Mutating a minibinder against a PH domain-containing protein from Bacillota

The target is a PH domain-containing protein from Bacillota, possibly a single domain of it: MINFSENAVFNLKPIDEKAVQQDVTKLFVDGEIIIGAYKTIRDQVVFTNKRIITIDVQGITGKRKDFSTLPYSKLQYFSVQTPGFAEFIPDCEMELFFTNGFKARFEFKGNCNIIELGRILSQYVLA

The starting binder is a 72-residue minibinder: DDDSMSVKVTRRSPGRWLVEVTITLAKAGLVVVYRFTVKRPDTSGAAAELRREAERFAQTEFDVLRAARRAR

Predicted complex (target, then binder):
């Protein structure tokens, strides 16, 4: 469940690109590709080469979906937090601040390479 | 060129440290912060050792990010 007051998504686990909802790829522009995809029980967070797309699944049936787009071109600040210096550490966090004052926070469960994700993110922000 | 990097080492509690690396790419308008929560015994040299480890990490990340910007 996305926390609307903080725009926080908890307990994200990596998923295969094939598990990304088709409605997400319908939103893509020319040249947009999936870099990484993550899910909770109901929600998804998809990192592309242009933006972060969040999918908030709502309602008892799960048929309503709210899509939010967080373009890297508007990103001013991000931080990553990990236990120790190792690249594969469970329970990492990422916080992002955008030019319009919007902020998002993601908490990842399981083995994740948050440093590599941060490098990839930086490369697209700097493009 | 106003790019910079900095390292801050803070002891949070006995044997528990917060190491923060900040990289600023000023012309790109980007700040990246890496926070490491580290378990390390409170020896007299522990803070200096953590700083040296963080500075090596910071230099690597600084070089990677600046190279990516120049390739654009």
């Amino acid at each position: 469940m996305i926390n609307f007051s903080e725009n926080a998504v908890f307990n994200l686990k990596p998923i295969d690109e094939k598990a990304v909802q088709q409605d997400v790829t319908k939103l893509f522009v020319d040249g947009e590709i999936i870099i990484g995809a993550y899910k909770t029980i109901r929600d998804q967070v998809v990192f592309t080469n242009k933006r972060i797309i969040t999918i908030d699944v709502q309602g008892i049936t799960g048929k309503r979906k709210d899509f939010s787009t967080l373009p890297y071109s508007k990103l001013q600040y991000f931080s990553v937090q990990t236990p120790g210096f190792a690249e594969f550490i469970p329970d990492c966090e990422m916080e992002l601040f955008f030019t319009n004052g919007f902020k998002a926070r993601f908490e990842f469960k399981g083995n994740c390479n948050i440093i590599e994700l941060g490098r990839i993110l930086s490369q697209y922000v700097l493009a | 060129d106003d790019d910079s990097m900095s390292v801050k080492v803070t002891r949070r509690s006995p044997g528990r440290w917060l190491v923060e690396v900040t990289i600023t790419l000023a012309k790109a308008g980007l700040v990246v912060v890496y926070r490491f929560t580290v378990k390390r015994p409170d020896t007299s040299g522990a803070a200096a050792e953590l700083r040296r480890e963080a500075e090596r990490f910071a230099q690597t990340e600084f070089d990677v990010l600046r190279a990516a910007r120049r390739a654009r």

The site combines a target strand (Q76 to T82), the loop after it (P83 to F85) and a helix running from about I114 to L126. The binder lays its third strand alongside the target strand, pairing through the backbone of V31, V33, R35 and T37, while its own helix reaches across to the target's helix. Every residue named here with a number of 75 or above belongs to the target, and every lower number to the binder.

All structures and effects on binding here are computed estimates, not measurements. Each design is made from the running best and compared with it.

Design 1. Two mutations enter the binder's third strand: G to N at position 29 and F to V at position 36. G29 only grazes target L75 and Q76, while F36 rests on T82, G84, F85 and I115. With this pair, the binder's predicted hold loosens, and the starting design stays. N29 remains peripheral, V36 reaches only G84 and F85, and neighbouring T37 loses its backbone hydrogen bond to G84. Valine may be too short to span the gap between the target's loop and helix, though neither mutation is tested alone.

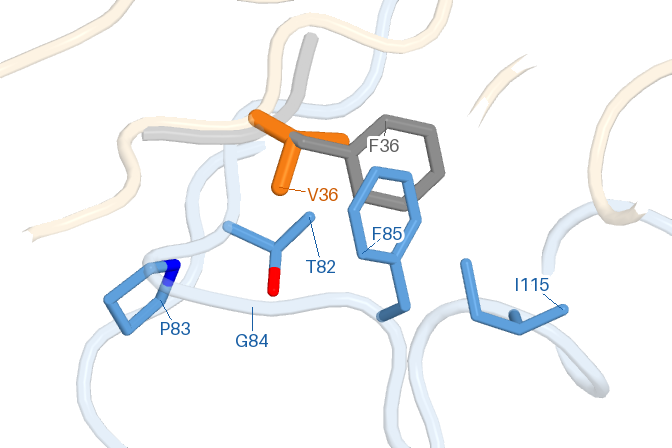
F to V at binder position 36 beside target T82, G84, F85 and I115, with the old side chain gray, the new one orange and target residues blue. Each close-up shows one of several predicted models, with close polar atoms joined by dashes; the discussion ignores those that don't recur across predictions.

Design 2. The mutation is E to R at position 61, in the binder's helix, where glutamate lies against target R119 and forms a salt bridge with it. Introduced into the binder, it gives a severely compromised predicted affinity and is dropped. The model finds no reliable placement for this binder. A likely cause is that a positive side chain now faces the positive R119, turning attraction into repulsion.

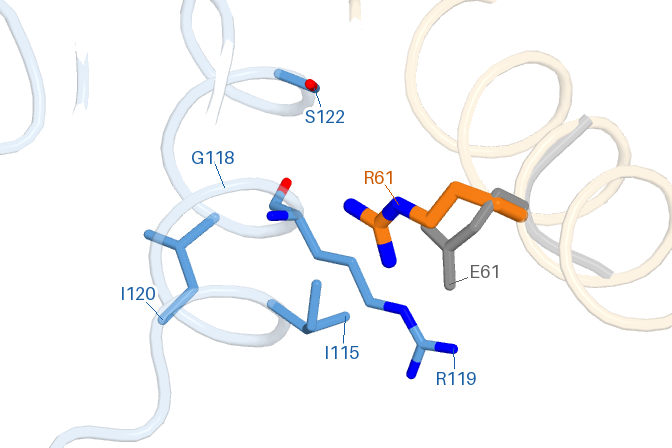
E to R at position 61, laid onto the earlier design's pose near target G118, R119 and S122.

Design 3. Next is V to F at position 64, a helix position where valine has no lasting contact with the target. The computed change in binding is an increase, and this becomes the running best. F64 lies against target R119 and Q123, although L65 loses contact with S122. The ring probably bridges a gap that valine could not: long polar side chains have hydrocarbon stems on which an aromatic face can rest.

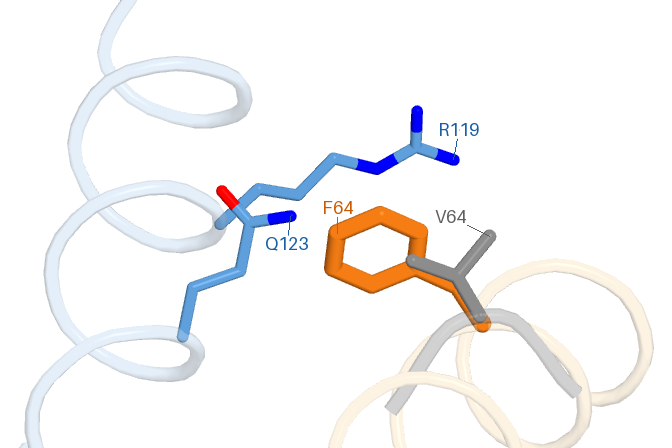
V to F at position 64, with target R119 and Q123.

Design 4. In the third strand comes Y to W at position 34, where tyrosine sits against target V80 and I115. After this mutation, the binder is expected to lose affinity relative to the running best, so Y34 stays. W34 touches the same residues, but F36 comes away from I115. The larger ring may disturb the packing around it without adding anything useful.

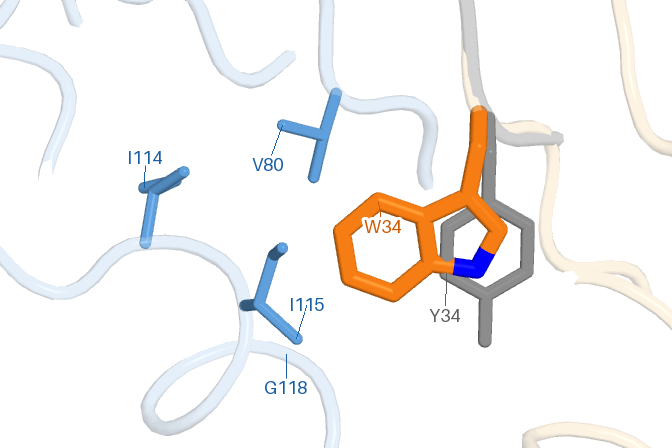
Y to W at position 34, with target V80, I114, I115 and G118.

Design 5. The mutation is T to R at position 37, near the end of the paired strand. T37 touches target Q81, pairs through its backbone with T82 and G84, and makes a further hydrogen bond to the T82 backbone. The modelled consequence for complex formation is little or none, and T37 is kept. R37 preserves the pairing and Q81 contact, trading that further bond for one to the D91 backbone and a salt bridge with E93. Exposed charge pairs often earn little because water competes for both partners, which may apply here.

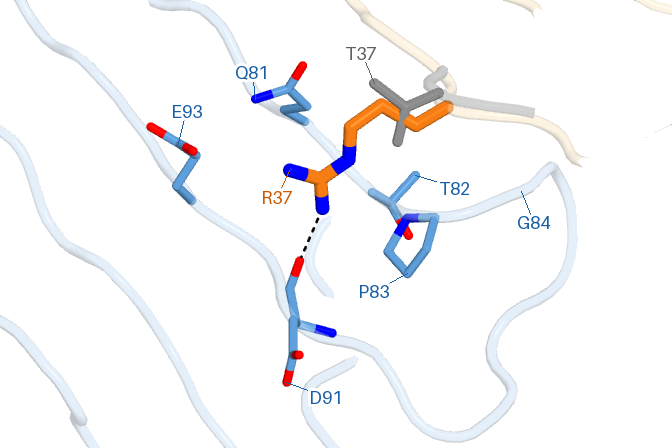
T to R at position 37, with target Q81, T82, D91 and E93.

Design 6. Here the mutation is E to Y at position 61, replacing the glutamate that pairs with target R119. With it, the predicted hold tightens, giving a new running best that carries F64 and Y61. Y61 packs against R119 and S122 and hydrogen bonds to S122 and the G118 backbone. Farther off, binder L30 shifts from L126 toward L75 and Q76. A ring with a polar tip seems to offer more than the salt bridge did, covering the helix surface while bonding to it.

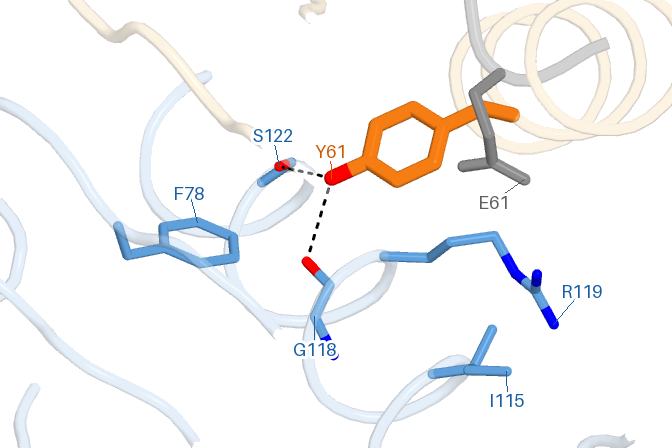
E to Y at position 61, with target G118, R119 and S122.

Design 7. Two strand mutations come together: Y to N at position 34 and F to V at position 36. In the running best, Y34 packs against target V80 and I115 and hydrogen bonds to the backbone of I115 and R119, while F36 rests on G84 and F85. The pair sharply compromises predicted affinity and is discarded. No dependable bound arrangement emerges. Removing both rings probably hollows out the interface, but the blame cannot be divided between them.

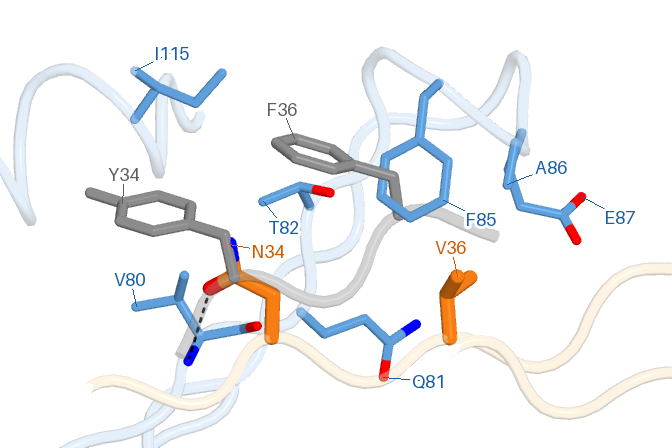
Y to N at position 34 and F to V at position 36, with target V80, T82, F85 and I115.

Design 8. T to R at position 37 returns, now with Y61 present. Threonine still touches target Q81 and bonds with the T82 and G84 backbone. Computed binding shows essentially no change, and the running best stands. R37 keeps the strand pairing and lies against Q81 and P83, this time without the E93 salt bridge. That bridge thus appears incidental.

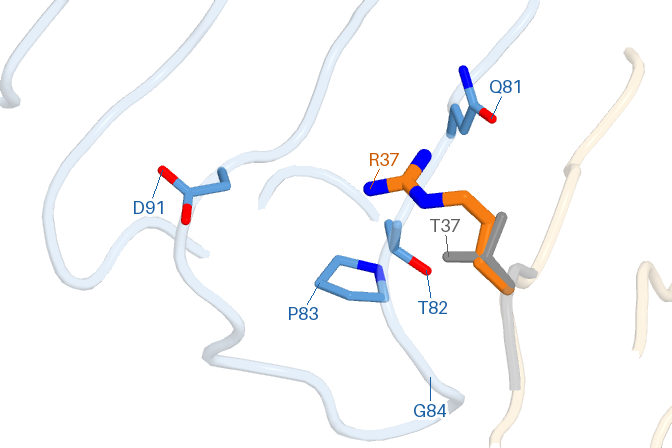
T to R at position 37, with target Q81, T82, P83 and D91.

Design 9. The mutation is Y to D at position 61, replacing the ring that contacts target G118, R119 and S122. Afterward, the binder is predicted to show a large loss in affinity against the running best, so Y61 stays. D61 forms a salt bridge with R119 but gives up tyrosine's packing and hydrogen bonds. Across the residues tried here, reach and surface coverage appear to matter more than complementary charge alone.

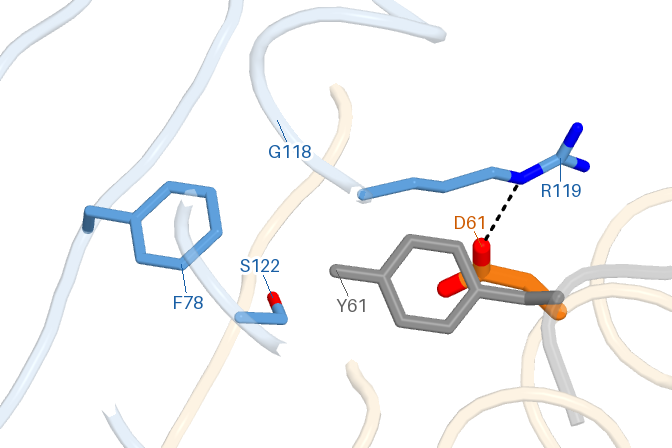
Y to D at position 61, with target G118, R119 and S122.

Design 10. Next is Y to K at position 34, where tyrosine contacts target V80 and I115 and bonds to the helix backbone. The expected consequence for the complex is a heavy loss, and the mutation is dropped. The model cannot settle on a binding pose. Lysine would presumably put a charge among hydrophobic side chains and near R119, with no ring to fill the space.

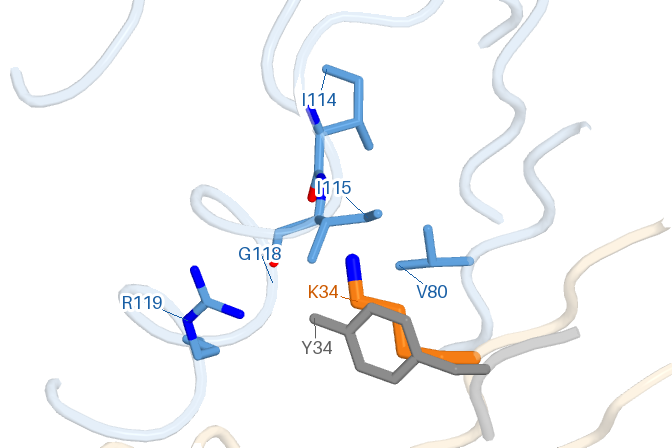
Y to K at position 34, laid onto the earlier design's pose near target V80, I115 and R119.

Design 11. This design combines V to I at position 38, in the third strand, with A to G at position 54, in the helix. V38 rests against target F85, which A54 only brushes. With both mutations, the modelled hold tightens, and both pass into the new running best. I38 contacts G84 as well as F85, G54 stays marginal, L50 joins the packing on F85, and F36 regains T82, although T37 loses its backbone bond to G84. The binder may close more snugly around F85, but neither mutation can be credited alone.

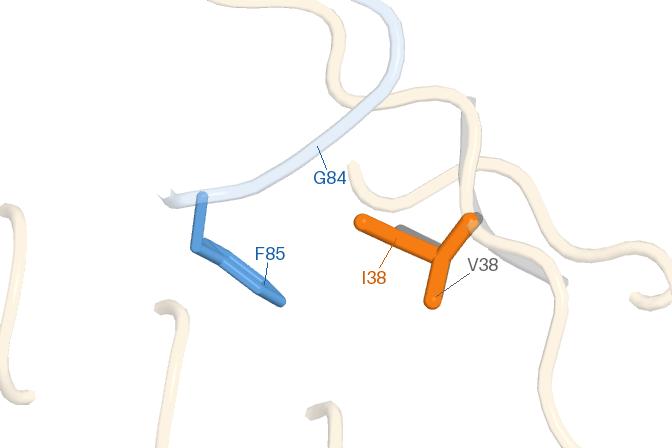
V to I at position 38, with target G84 and F85.

Design 12. The mutations are Y to W at position 34 and T to R at position 37. Y34 contacts target V80, I115 and the helix backbone, while T37 now bonds only with T82. Together they give a compromised predicted affinity, and neither is kept. W34 adds contact with I114 and G118 but lacks tyrosine's hydrogen bonds, R37 packs against and bonds to Q81, and L50 leaves F85. The earlier single mutations make tryptophan the likelier cause.

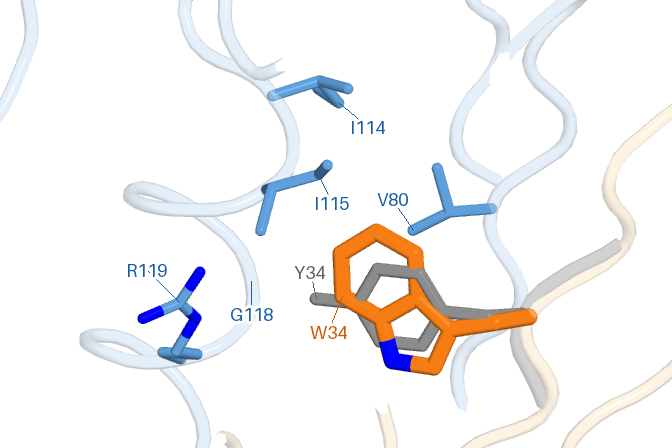
Y to W at position 34, with target V80, I114, I115, G118 and R119.

Design 13. Y to W at position 34 is now made alone, replacing the same tyrosine between target V80 and the helix. The computed change in binding is a decrease, and the running best stands. W34 again spreads over V80, I114, I115 and G118, while the hydrogen bonds and the L50 contact with F85 disappear. Tryptophan is therefore enough to account for the previous result. Here and in design 4, packing elsewhere suffers, suggesting that its bulk fits poorly.

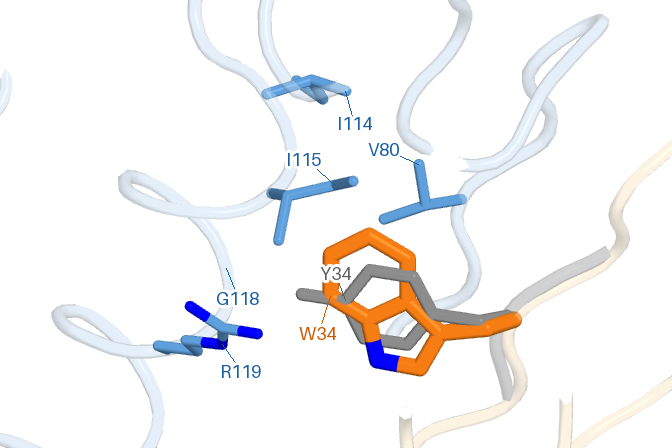
Y to W at position 34 on its own, with target V80, I114, I115, G118 and R119.

Design 14. T to R at position 24, in the second strand, accompanies T to R at position 37. T24 has no persistent target contact, and T37 bonds with the target T82 backbone. After these mutations, predicted affinity is about level with the running best, which stays. R24 remains out of contact, while R37 touches Q81 and pairs with T82 and G84. Neither side chain seems to contribute much.

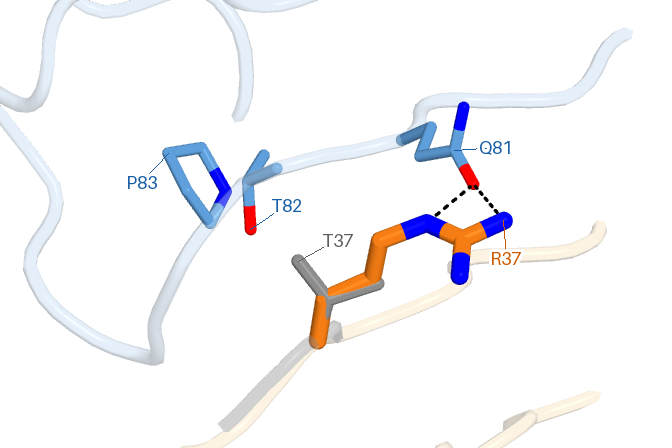
T to R at position 37, with target Q81, T82 and P83.

Design 15. The mutation is V to F at position 33, in the middle of the paired strand. V33 touches target Y77 and pairs through its backbone with F78 and V80. The predicted consequence for complex formation is a large loss, so V33 stays. F33 keeps the pairing and adds contact with S79, but V31 and R35 lose their contacts with Y77, and L50 leaves F85. The ring may crowd its neighbours away from Y77, though these shifts do not fully explain so large an effect.

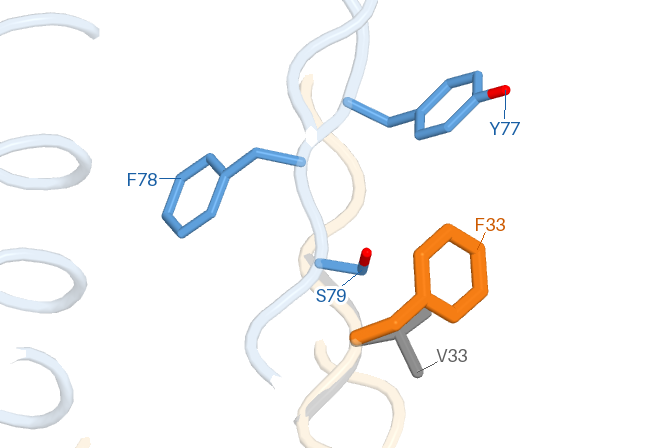
V to F at position 33, with target Y77, F78 and S79.

Design 16. Y to W at position 34 is paired with A to L at position 68, in the helix. Y34 holds its contacts with target V80, I115 and the helix backbone, and A68 touches Q123. With the pair, the predicted hold loosens greatly, and both are discarded. W34 packs as in design 13 and L68 still touches only Q123, while Y61 loses its packing on S122 and F64 leaves I120. The loss exceeds that from tryptophan alone, so leucine may wedge the helices apart, at least alongside W34.

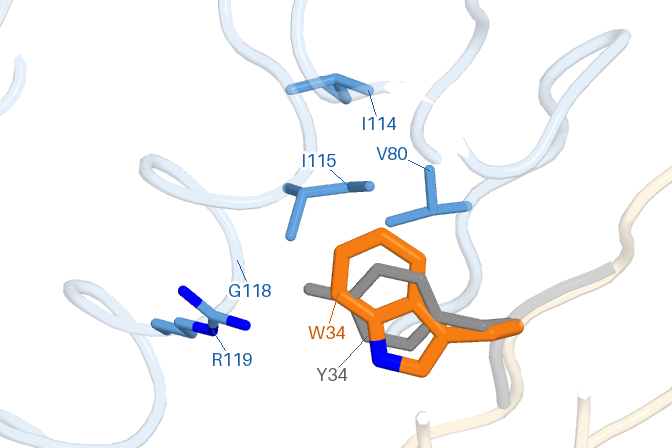
Y to W at position 34, shown among target V80, I114, I115, G118 and R119.

Design 17. T to R at position 37 is made alone, replacing the threonine bonded to the target T82 backbone. Introduced into the binder, it leaves predicted affinity roughly conserved, and T37 is kept. R37 lies against Q81 and P83 and pairs with T82 and G84, while F36 loses T82. This position appears to work mainly through its backbone, which either residue supplies.

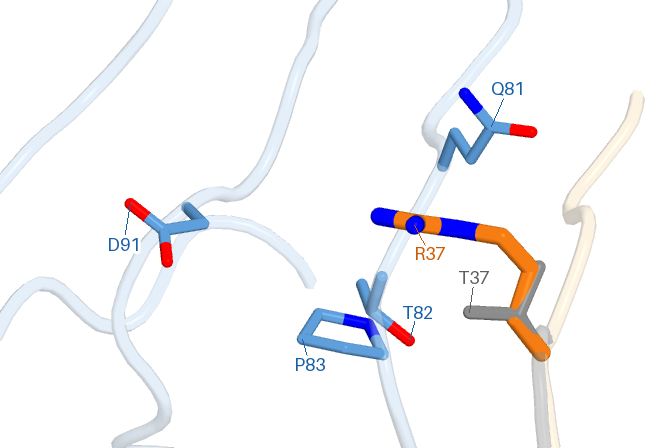
T to R at position 37, with target Q81, T82, P83 and D91.

The best design overall is design 11, carrying V to I at position 38, A to G at position 54, E to Y at position 61 and V to F at position 64. Its interface is modelled with confidence, and it is predicted to bind far better than the start: DDDSMSVKVTRRSPGRWLVEVTITLAKAGLVVVYRFTIKRPDTSGAAAELRREGERFAQTYFDFLRAARRAR

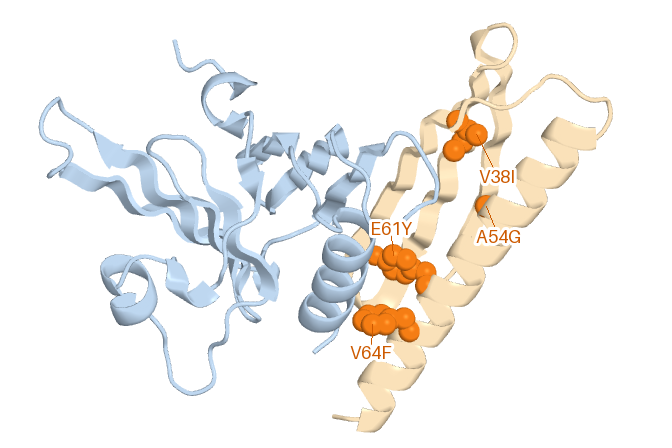
The whole final complex, with the target pale blue, the binder pale orange and side chains that differ from the start as orange spheres.

For this target, the predictions favor a binder strand that pairs with target Q76 to T82, with a compact residue such as valine at binder position 33 beside target Y77. They favor tyrosine at position 34, against V80 and I115, and hydrophobic packing around F85, supplied here chiefly by F36, I38 and L50. The advantage of I38 is seen only together with G54. Against the target helix they favor aromatic rings: tyrosine at position 61, able to hydrogen bond to G118 and S122, and phenylalanine at position 64, resting on R119, I120 and Q123. Position 37 accepts threonine or arginine about equally.

The predictions disfavor tryptophan or lysine at position 34, phenylalanine at position 33, and charged residues in place of tyrosine at position 61, even ones that pair with R119. On the weaker evidence of combined mutations, they also argue against shrinking F36 or enlarging A68.